# Nanobody edits against bacterial holo-[acyl-carrier-protein] synthase

The target was bacterial holo-[acyl-carrier-protein] synthase: MYIGIDIIEIKRIERLFSSNEGFLRKIYTEKEVEYCNQKKNKYQHFAARFATKEAVFKALGTGWIGAMKWTDIELLNDEMGKPYLNLYGSVKELANKKNINNISVSVSHCRDYAIAQVLLVPGSM

The starting nanobody, numbered sequentially along its chain, was: QVQLQESGGGLVQAGGSLRLSCAASGQNFEDYDVGWFRQAPGKEREFVALIRSISGSTYYADSVQGRFTISRDNAETTVYLQMNSLKPEDTAVYYCAAQGIPFSFGPEGFEYWGQGTQVTVSS

This is the structural model for those sequences.
Amino acid sequence: MYIGIDIIEIKRIERLFSSNEGFLRKIYTEKEVEYCNQKKNKYQHFAARFATKEAVFKALGTGWIGAMKWTDIELLNDEMGKPYLNLYGSVKELANKKNINNISVSVSHCRDYAIAQVLLVPGSM
Amino acid sequence: QVQLQESGGGLVQAGGSLRLSCAASGQNFEDYDVGWFRQAPGKEREFVALIRSISGSTYYADSVQGRFTISRDNAETTVYLQMNSLKPEDTAVYYCAAQGIPFSFGPEGFEYWGQGTQVTVSS
Repeated sequence: MYIGIDIIEIKRIERLFSSNEGFLRKIYTEKEVEYCNQKKNKYQHFAARFATKEAVFKALGTGWIGAMKWTDIELLNDEMGKPYLNLYGSVKELANKKNINNISVSVSHCRDYAIAQVLLVPGSM
Repeated sequence: QVQLQESGGGLVQAGGSLRLSCAASGQNFEDYDVGWFRQAPGKEREFVALIRSISGSTYYADSVQGRFTISRDNAETTVYLQMNSLKPEDTAVYYCAAQGIPFSFGPEGFEYWGQGTQVTVSS
């Protein structure tokens, strides 16, 4: 079982949006952008997704550097508002090599911070 | 917009330690991820370590995990690489590099590079 956690300052994310034109397109999928832009407090939702992706990278660990993209990890919400993760590309390939077949994610925030925790659970099949 | 200068390289016996420094100048250094890369003669430049600007998270190549530690001092605008338990295969020119956007992990995503510092580990 692999665990990752990340906490991030929401203002830090907001500043990067204003100072880095490429930030949004390099980090977030189209579906994530669409979801977050519809929210009243959009930067906390963007921050939560960034923290989620970082938490996944921490949980997978190791020298994956160079092969994986931020958009290989996608945090979406179902109709009830429950978060869930989709994995793509090299991140999905690594998860498969580690026999990960169950992913749990939890996200929370306050005014200034967003936090995400992920559990990557190997299968027992 | 960011200028980087490495120091601290040299000759050391196997099992020894060195601390590399990457001094930065320029605007908004605290917003940049900083990484260390190395290149041995006849080989391609390879990833060594990275410290994330936003979260402070650190990442290491498998070959150095547990032996090297990357750290950051924003007040001094400097990033360090503490290298312990050095091996002859660690011999290379070590480069620091910085990236703002995109947050790529490969060398092609890094915008700014230092000149390099030689590390030689004798057996």

All structures and effects on binding described here were computed, not measured.

## CDR2 and CDR3 against the target's strand and helices

The first step made S53G+S55N in CDR2, where the backbone of S53 hydrogen-bonded to target R12 and S55 only grazed target D6 and E54. The pair outperformed the starting design in silico and became the incumbent. G53 kept the backbone bond, while N55 hydrogen-bonded to both acids. The longer amide probably reached carboxylates that serine could not, although the edits were not tested separately.

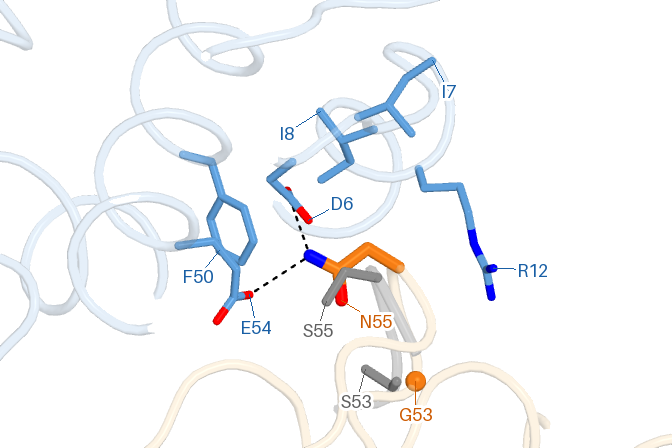
S53G+S55N near target D6, R12 and E54, with old side chains gray, new ones orange and target residues blue. Only one of the repeated predictions is pictured each time, with dashes for its possible hydrogen bonds; the discussion ignores those that don't recur across predictions.

In CDR3, P102M+F103W replaced a proline packed against target F23, F50 and W70 and a phenylalanine resting on target K26. No appreciable change in binding was predicted, so the incumbent stayed. W103 spread across target F23, K26 and I27, whereas M102 exchanged the proline's packing for a backbone hydrogen bond to target W70. Gains and losses may have cancelled.

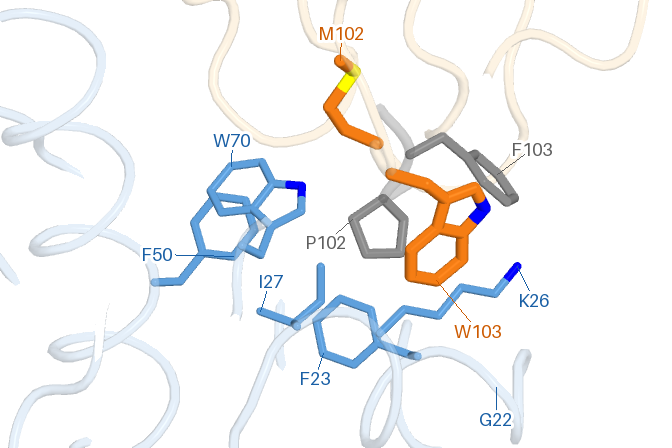
P102M+F103W with target F23, K26, I27, F50 and W70.

D31N+G100L altered a CDR1 aspartate salt-bridged to target R12 and R15, along with a CDR3 glycine that had no stable contact. The combination was expected to help and was carried forward. N31 hydrogen-bonded to target R12, L100 packed against target L16, and binder I101 gained contact with target W70. The added nonpolar packing plausibly outweighed any cost of losing the salt bridges.

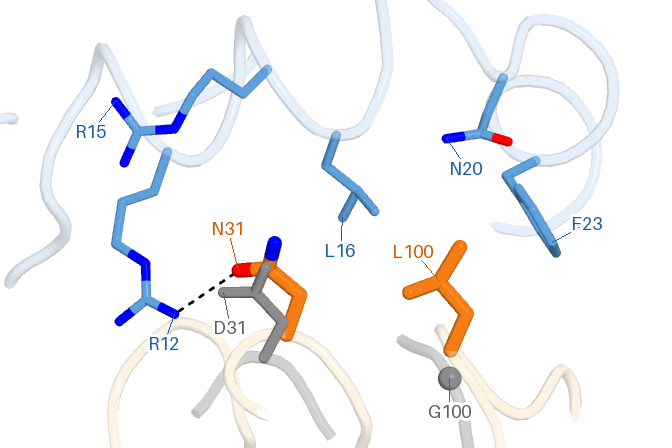
D31N+G100L beside target R12, R15 and L16.

R52M+I101P removed a CDR2 arginine that formed a salt bridge with target E54 and leaned on target W70, and a CDR3 isoleucine lying against target L16, F50 and W70. This variant underperformed the incumbent in silico. M52 packed against target F50, E54 and W70 but offered no charge, P101 reached only target F23, and binder P102 lost its backbone bond to W70. Either the missing ion pair or the poorer hydrophobic fit could have been responsible.

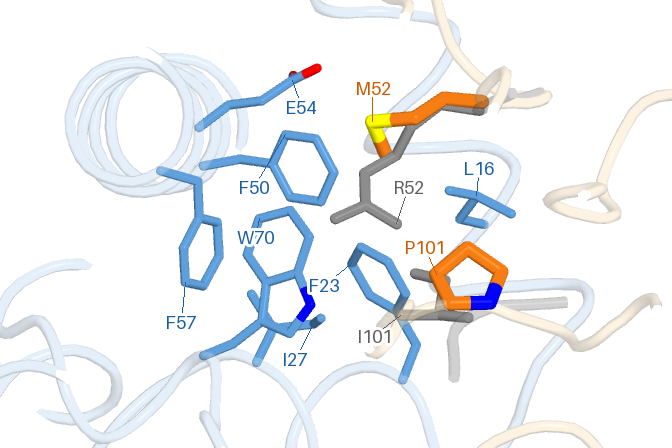
R52M+I101P among target L16, F23, F50, E54 and W70.

Before Y59G+L100I, Y59 in CDR2 hydrogen-bonded to target E54 and lay across target F57, T62 and I65, while L100 touched target L16. The edits were expected to hurt badly. G59 made no lasting contact, I100 scarcely reached L16, and binder N55 lost its bond to target E54. Removing the tyrosine probably both uncovered a broad surface and loosened the polar network around that glutamate.

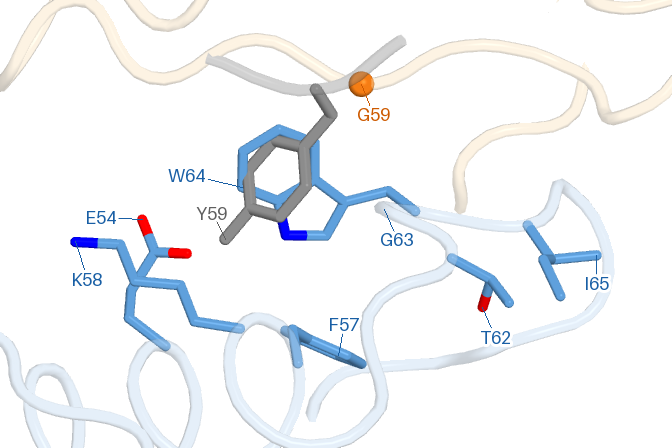
Y59G with target E54, F57, T62 and I65.

## The acidic site and the hydrophobic patch

N55S+I101P took away the asparagine bonded to target D6 and E54 and the isoleucine packed on target L16, F50 and W70. In silico, the result underperformed by a wide margin. S55 merely brushed the acids, P101 again met only target F23, and binder I54 lost contact with target R12 and I13. Both loops seemed less well anchored, consistent with serine being too short and proline a poor filler.

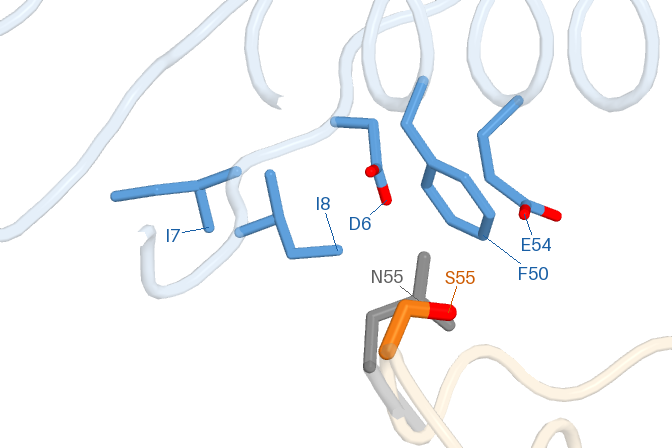
N55S near target D6, I8 and E54.

The next step, N31Q+N55Y, enlarged the residue hydrogen-bonded to target R12 and the one linking target D6 and E54. It was expected to hurt severely. Q31 made a backbone hydrogen bond with R12, but Y55 lay away from the acidic pair, only skimming target E9 and Y113. Binder G53 and I54 also lost their holds on target R12 and I8, respectively, suggesting that the ring did not fit and displaced CDR2.

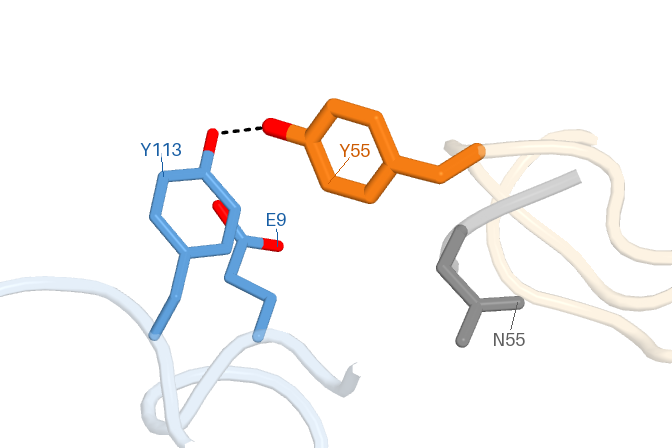
N55Y near target E9 and Y113, with the old binder laid onto the new pose.

I101L+F103P changed the isoleucine on target L16, F50 and W70 and the phenylalanine on target K26. The variant outperformed the incumbent in silico and replaced it. L101 kept the isoleucine's partners, added target F23 and I27, and formed a backbone hydrogen bond to W70; P103 settled against target M68, K69 and W70. Leucine, branching farther from the backbone, may have filled the patch better while proline stiffened the loop, but their shares could not be separated.

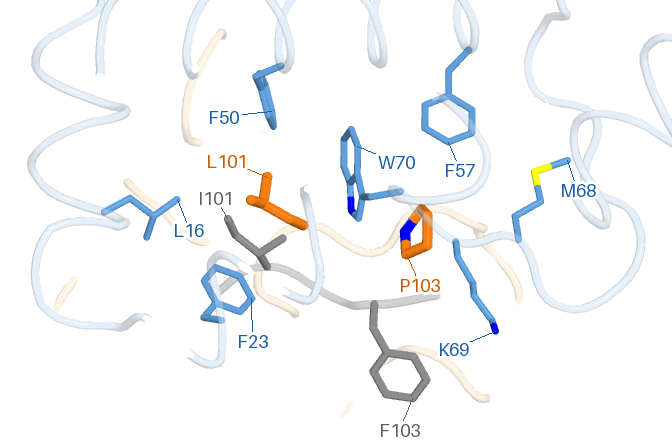
I101L+F103P with target L16, F23, F50, M68, K69 and W70.

## Loop positions around target R12 and W70

G53A+P102S concerned a glycine whose backbone bonded to target R12 and a proline that by now hardly met target W70. The variant performed on a par with the incumbent in silico and was not kept. A53 preserved the bond and S102 remained marginal, although binder L101 lost some packing and new contacts appeared at target T62. Neither edited side chain seemed to carry much of the interface.

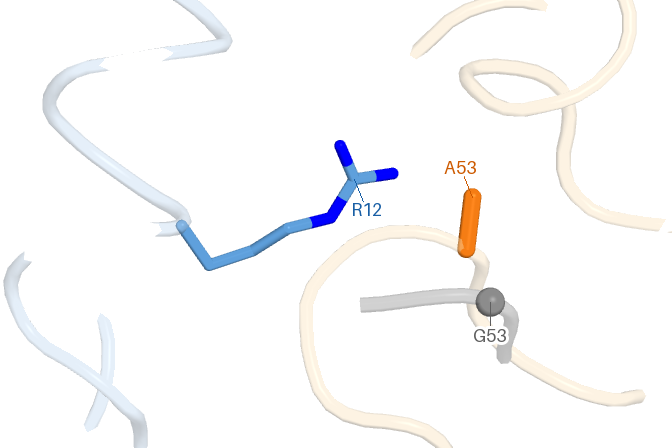
G53A beside target R12.

P102S+E111D paired the same edit of the lightly touching proline with the shortening of a CDR3 glutamate that had no regular target partner. This was expected to make little difference, and the incumbent stood. S102 still only grazed target W70 and D111 stayed unengaged, which probably explained the tolerance.

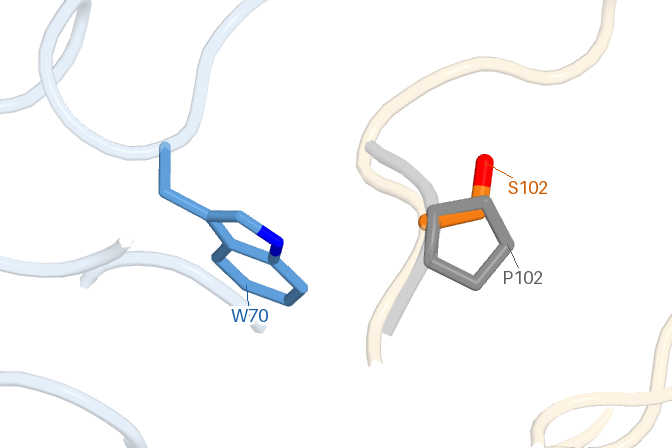
P102S beside target W70.

In S57R+P103W, the outgoing CDR2 serine hydrogen-bonded to target D6 and K58, and the proline packed on target M68, K69 and W70. The design underperformed heavily in silico. R57 formed a salt bridge with D6 but brought positive charge close to K58, and binder N55 lost its bond to D6. W103 turned to target K26, while binder L101 lost its backbone bond to W70. Tryptophan had been tolerated in place of phenylalanine, so any harm at 103 likely came from losing the proline's arrangement.

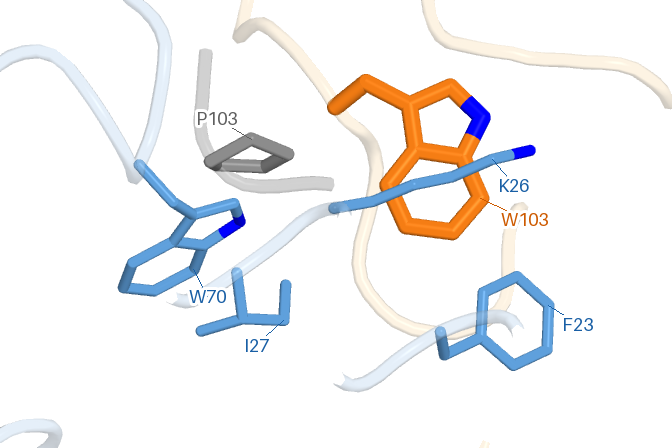
P103W with target K26 and W70, the old binder laid onto the new pose.

L101N+S104D put polar groups in place of the leucine within the hydrophobic patch and the CDR3 serine resting on target W64. These edits were expected to hurt greatly. N101 left the patch and hydrogen-bonded to target N20, and D104 made only glancing contacts. Binder P102 moved onto target F23 and F50, but apparently could not replace the leucine.

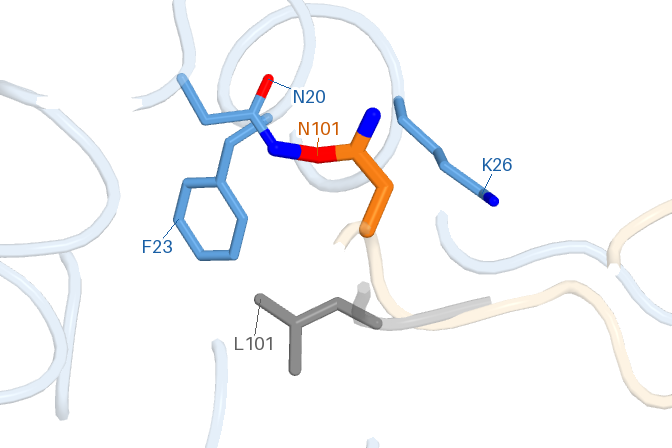
L101N near target N20, F23 and K26, with the old binder laid onto the new pose.

## CDR2 beside target D6, I8 and E54

N55R+Y59N replaced the asparagine bridging target D6 and E54 and the tyrosine that bonded to E54 and packed on target K58. The variant underperformed sharply in silico. R55 formed a salt bridge with D6 and a hydrogen bond to the backbone of target I7, but N59 barely reached target T62. The pose shifted, breaking the backbone bonds from binder E30 and G53 to target R12. The new ion pair apparently could not make up for the lost anchors.

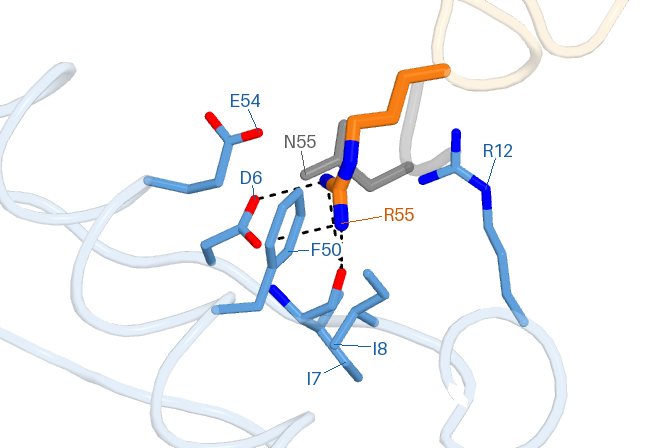
N55R among target D6, I7, R12 and E54.

With N55K+S104V, the same bridging asparagine was exchanged alongside the serine on target W64. Again the change was expected to hurt substantially. K55 paired with target D6 and bonded to the backbone of target I7, yet it no longer bonded to E54 and sat near the like charge of target K58. V104 packed on target M68. Despite its acids, the site seemed to suit a compact neutral donor better than a long cation.

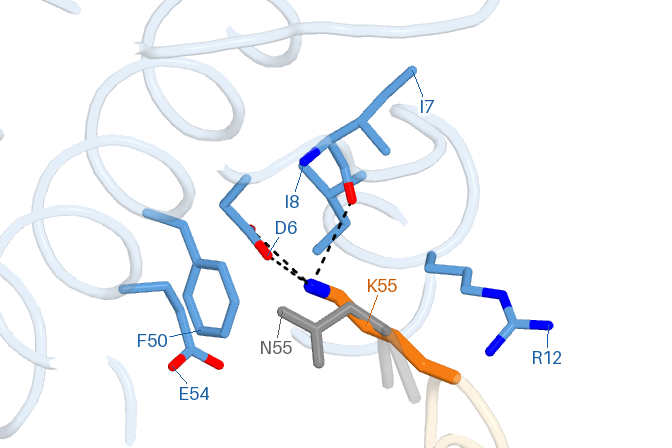
N55K among target D6, I7, I8 and E54.

I54R+N55S altered an isoleucine nestled among target I8, R12, I13 and F50, together with its neighbour bonded to target D6 and E54. It fell far short of the incumbent in silico. The complex could not be placed reliably, so no new contacts could be assigned. A charge in a largely nonpolar site next to target R12 was a plausible liability, compounded by the loss of the amide.

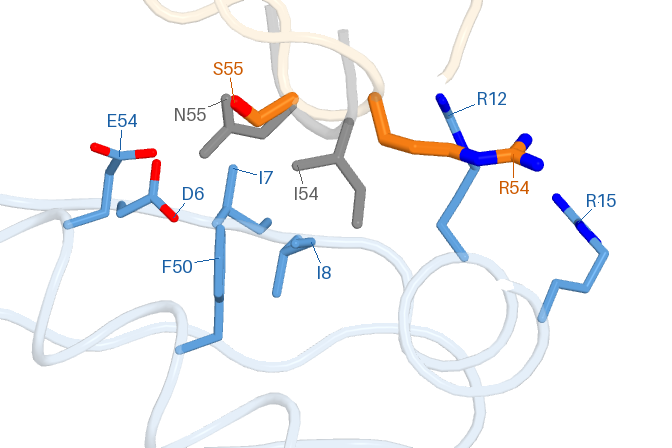
I54R+N55S near target D6, I8, R12, F50 and E54, with the variant laid onto the earlier design's pose.

## The edge at target W64 and the E54 salt bridge

F105Y+G106I modified the CDR3 phenylalanine packed on target W64 and the glycine that just brushed it. The pair was expected to hurt. Y105 retained only slight contact with W64, and I106 found no consistent partner. The added hydroxyl, or a branched residue where glycine had allowed flexibility, may have drawn the loop away.

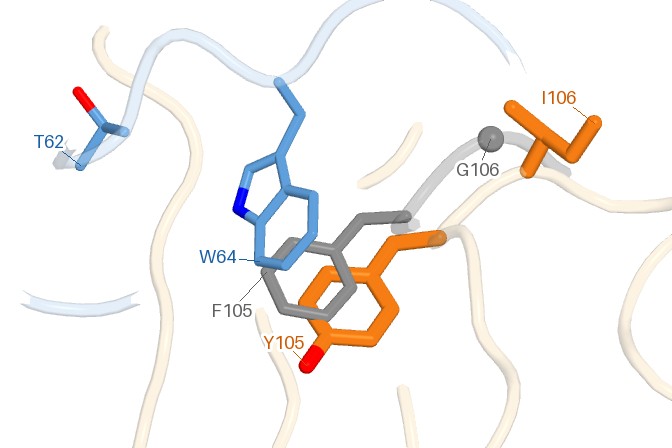
F105Y+G106I near target T62 and W64.

R52K+F105L exchanged the arginine engaging target E54 and W70 and the phenylalanine on target W64 for chemically similar residues. In silico, the variant underperformed by a large margin. K52 and L105 kept those contacts, but binder N55 lost its bond to E54, and binder L101 lost both its packing and its backbone bond at W70. Arginine's flat guanidinium group may have organized these neighbours as neither lysine nor methionine could, though F105L may also have contributed.

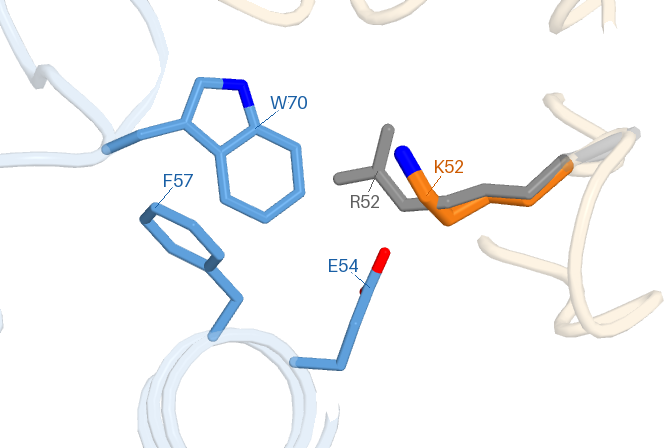
R52K with target E54, F57 and W70.

## What the target favored

The best design carried D31N+S53G+S55N+G100L+I101L+F103P and far outperformed the start in silico, with a confidently predicted interface.

Its sequence was: QVQLQESGGGLVQAGGSLRLSCAASGQNFENYDVGWFRQAPGKEREFVALIRGINGSTYYADSVQGRFTISRDNAETTVYLQMNSLKPEDTAVYYCAAQLLPPSFGPEGFEYWGQGTQVTVSS

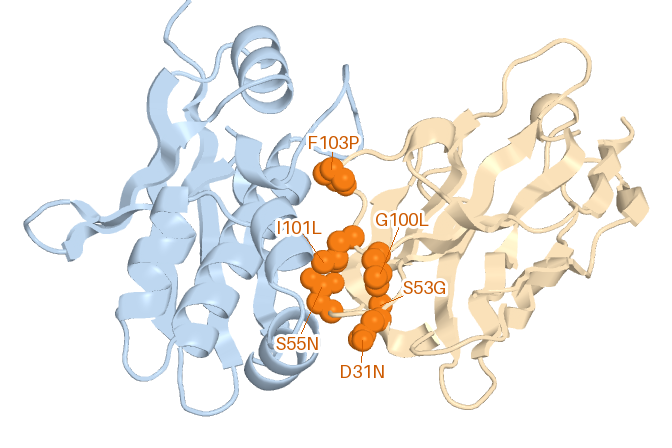
The whole final complex, with the target pale blue, the binder pale orange and side chains that differ from the start as orange spheres.

Because edits came in pairs, preferences at single positions remained inferences. In CDR2, the predictions favored a network around target D6, E54 and K58: arginine at 52, a compact neutral amide at 55, a small hydrogen-bonding residue at 57 and tyrosine at 59. Beside it, nonpolar I54 covered target I8, I13 and F50, while the backbones of binder E30 and G53, together with N31, held target R12.

In CDR3, they favored leucines at 100 and 101, the latter filling the patch formed by target L16, F23, I27, F50 and W70. Proline at 103 suited the target's M68 to W70 stretch, and S104 and F105 covered target W64. Binder positions 53, 102 and 111 tolerated the modest edits tried.

The predictions disfavored designs with new positive charges at 54, 55 or 57, even where a salt bridge formed, as well as serine or a bulky ring at 55, proline or a polar side chain at 101, and any tested replacement of R52, Y59 or F105.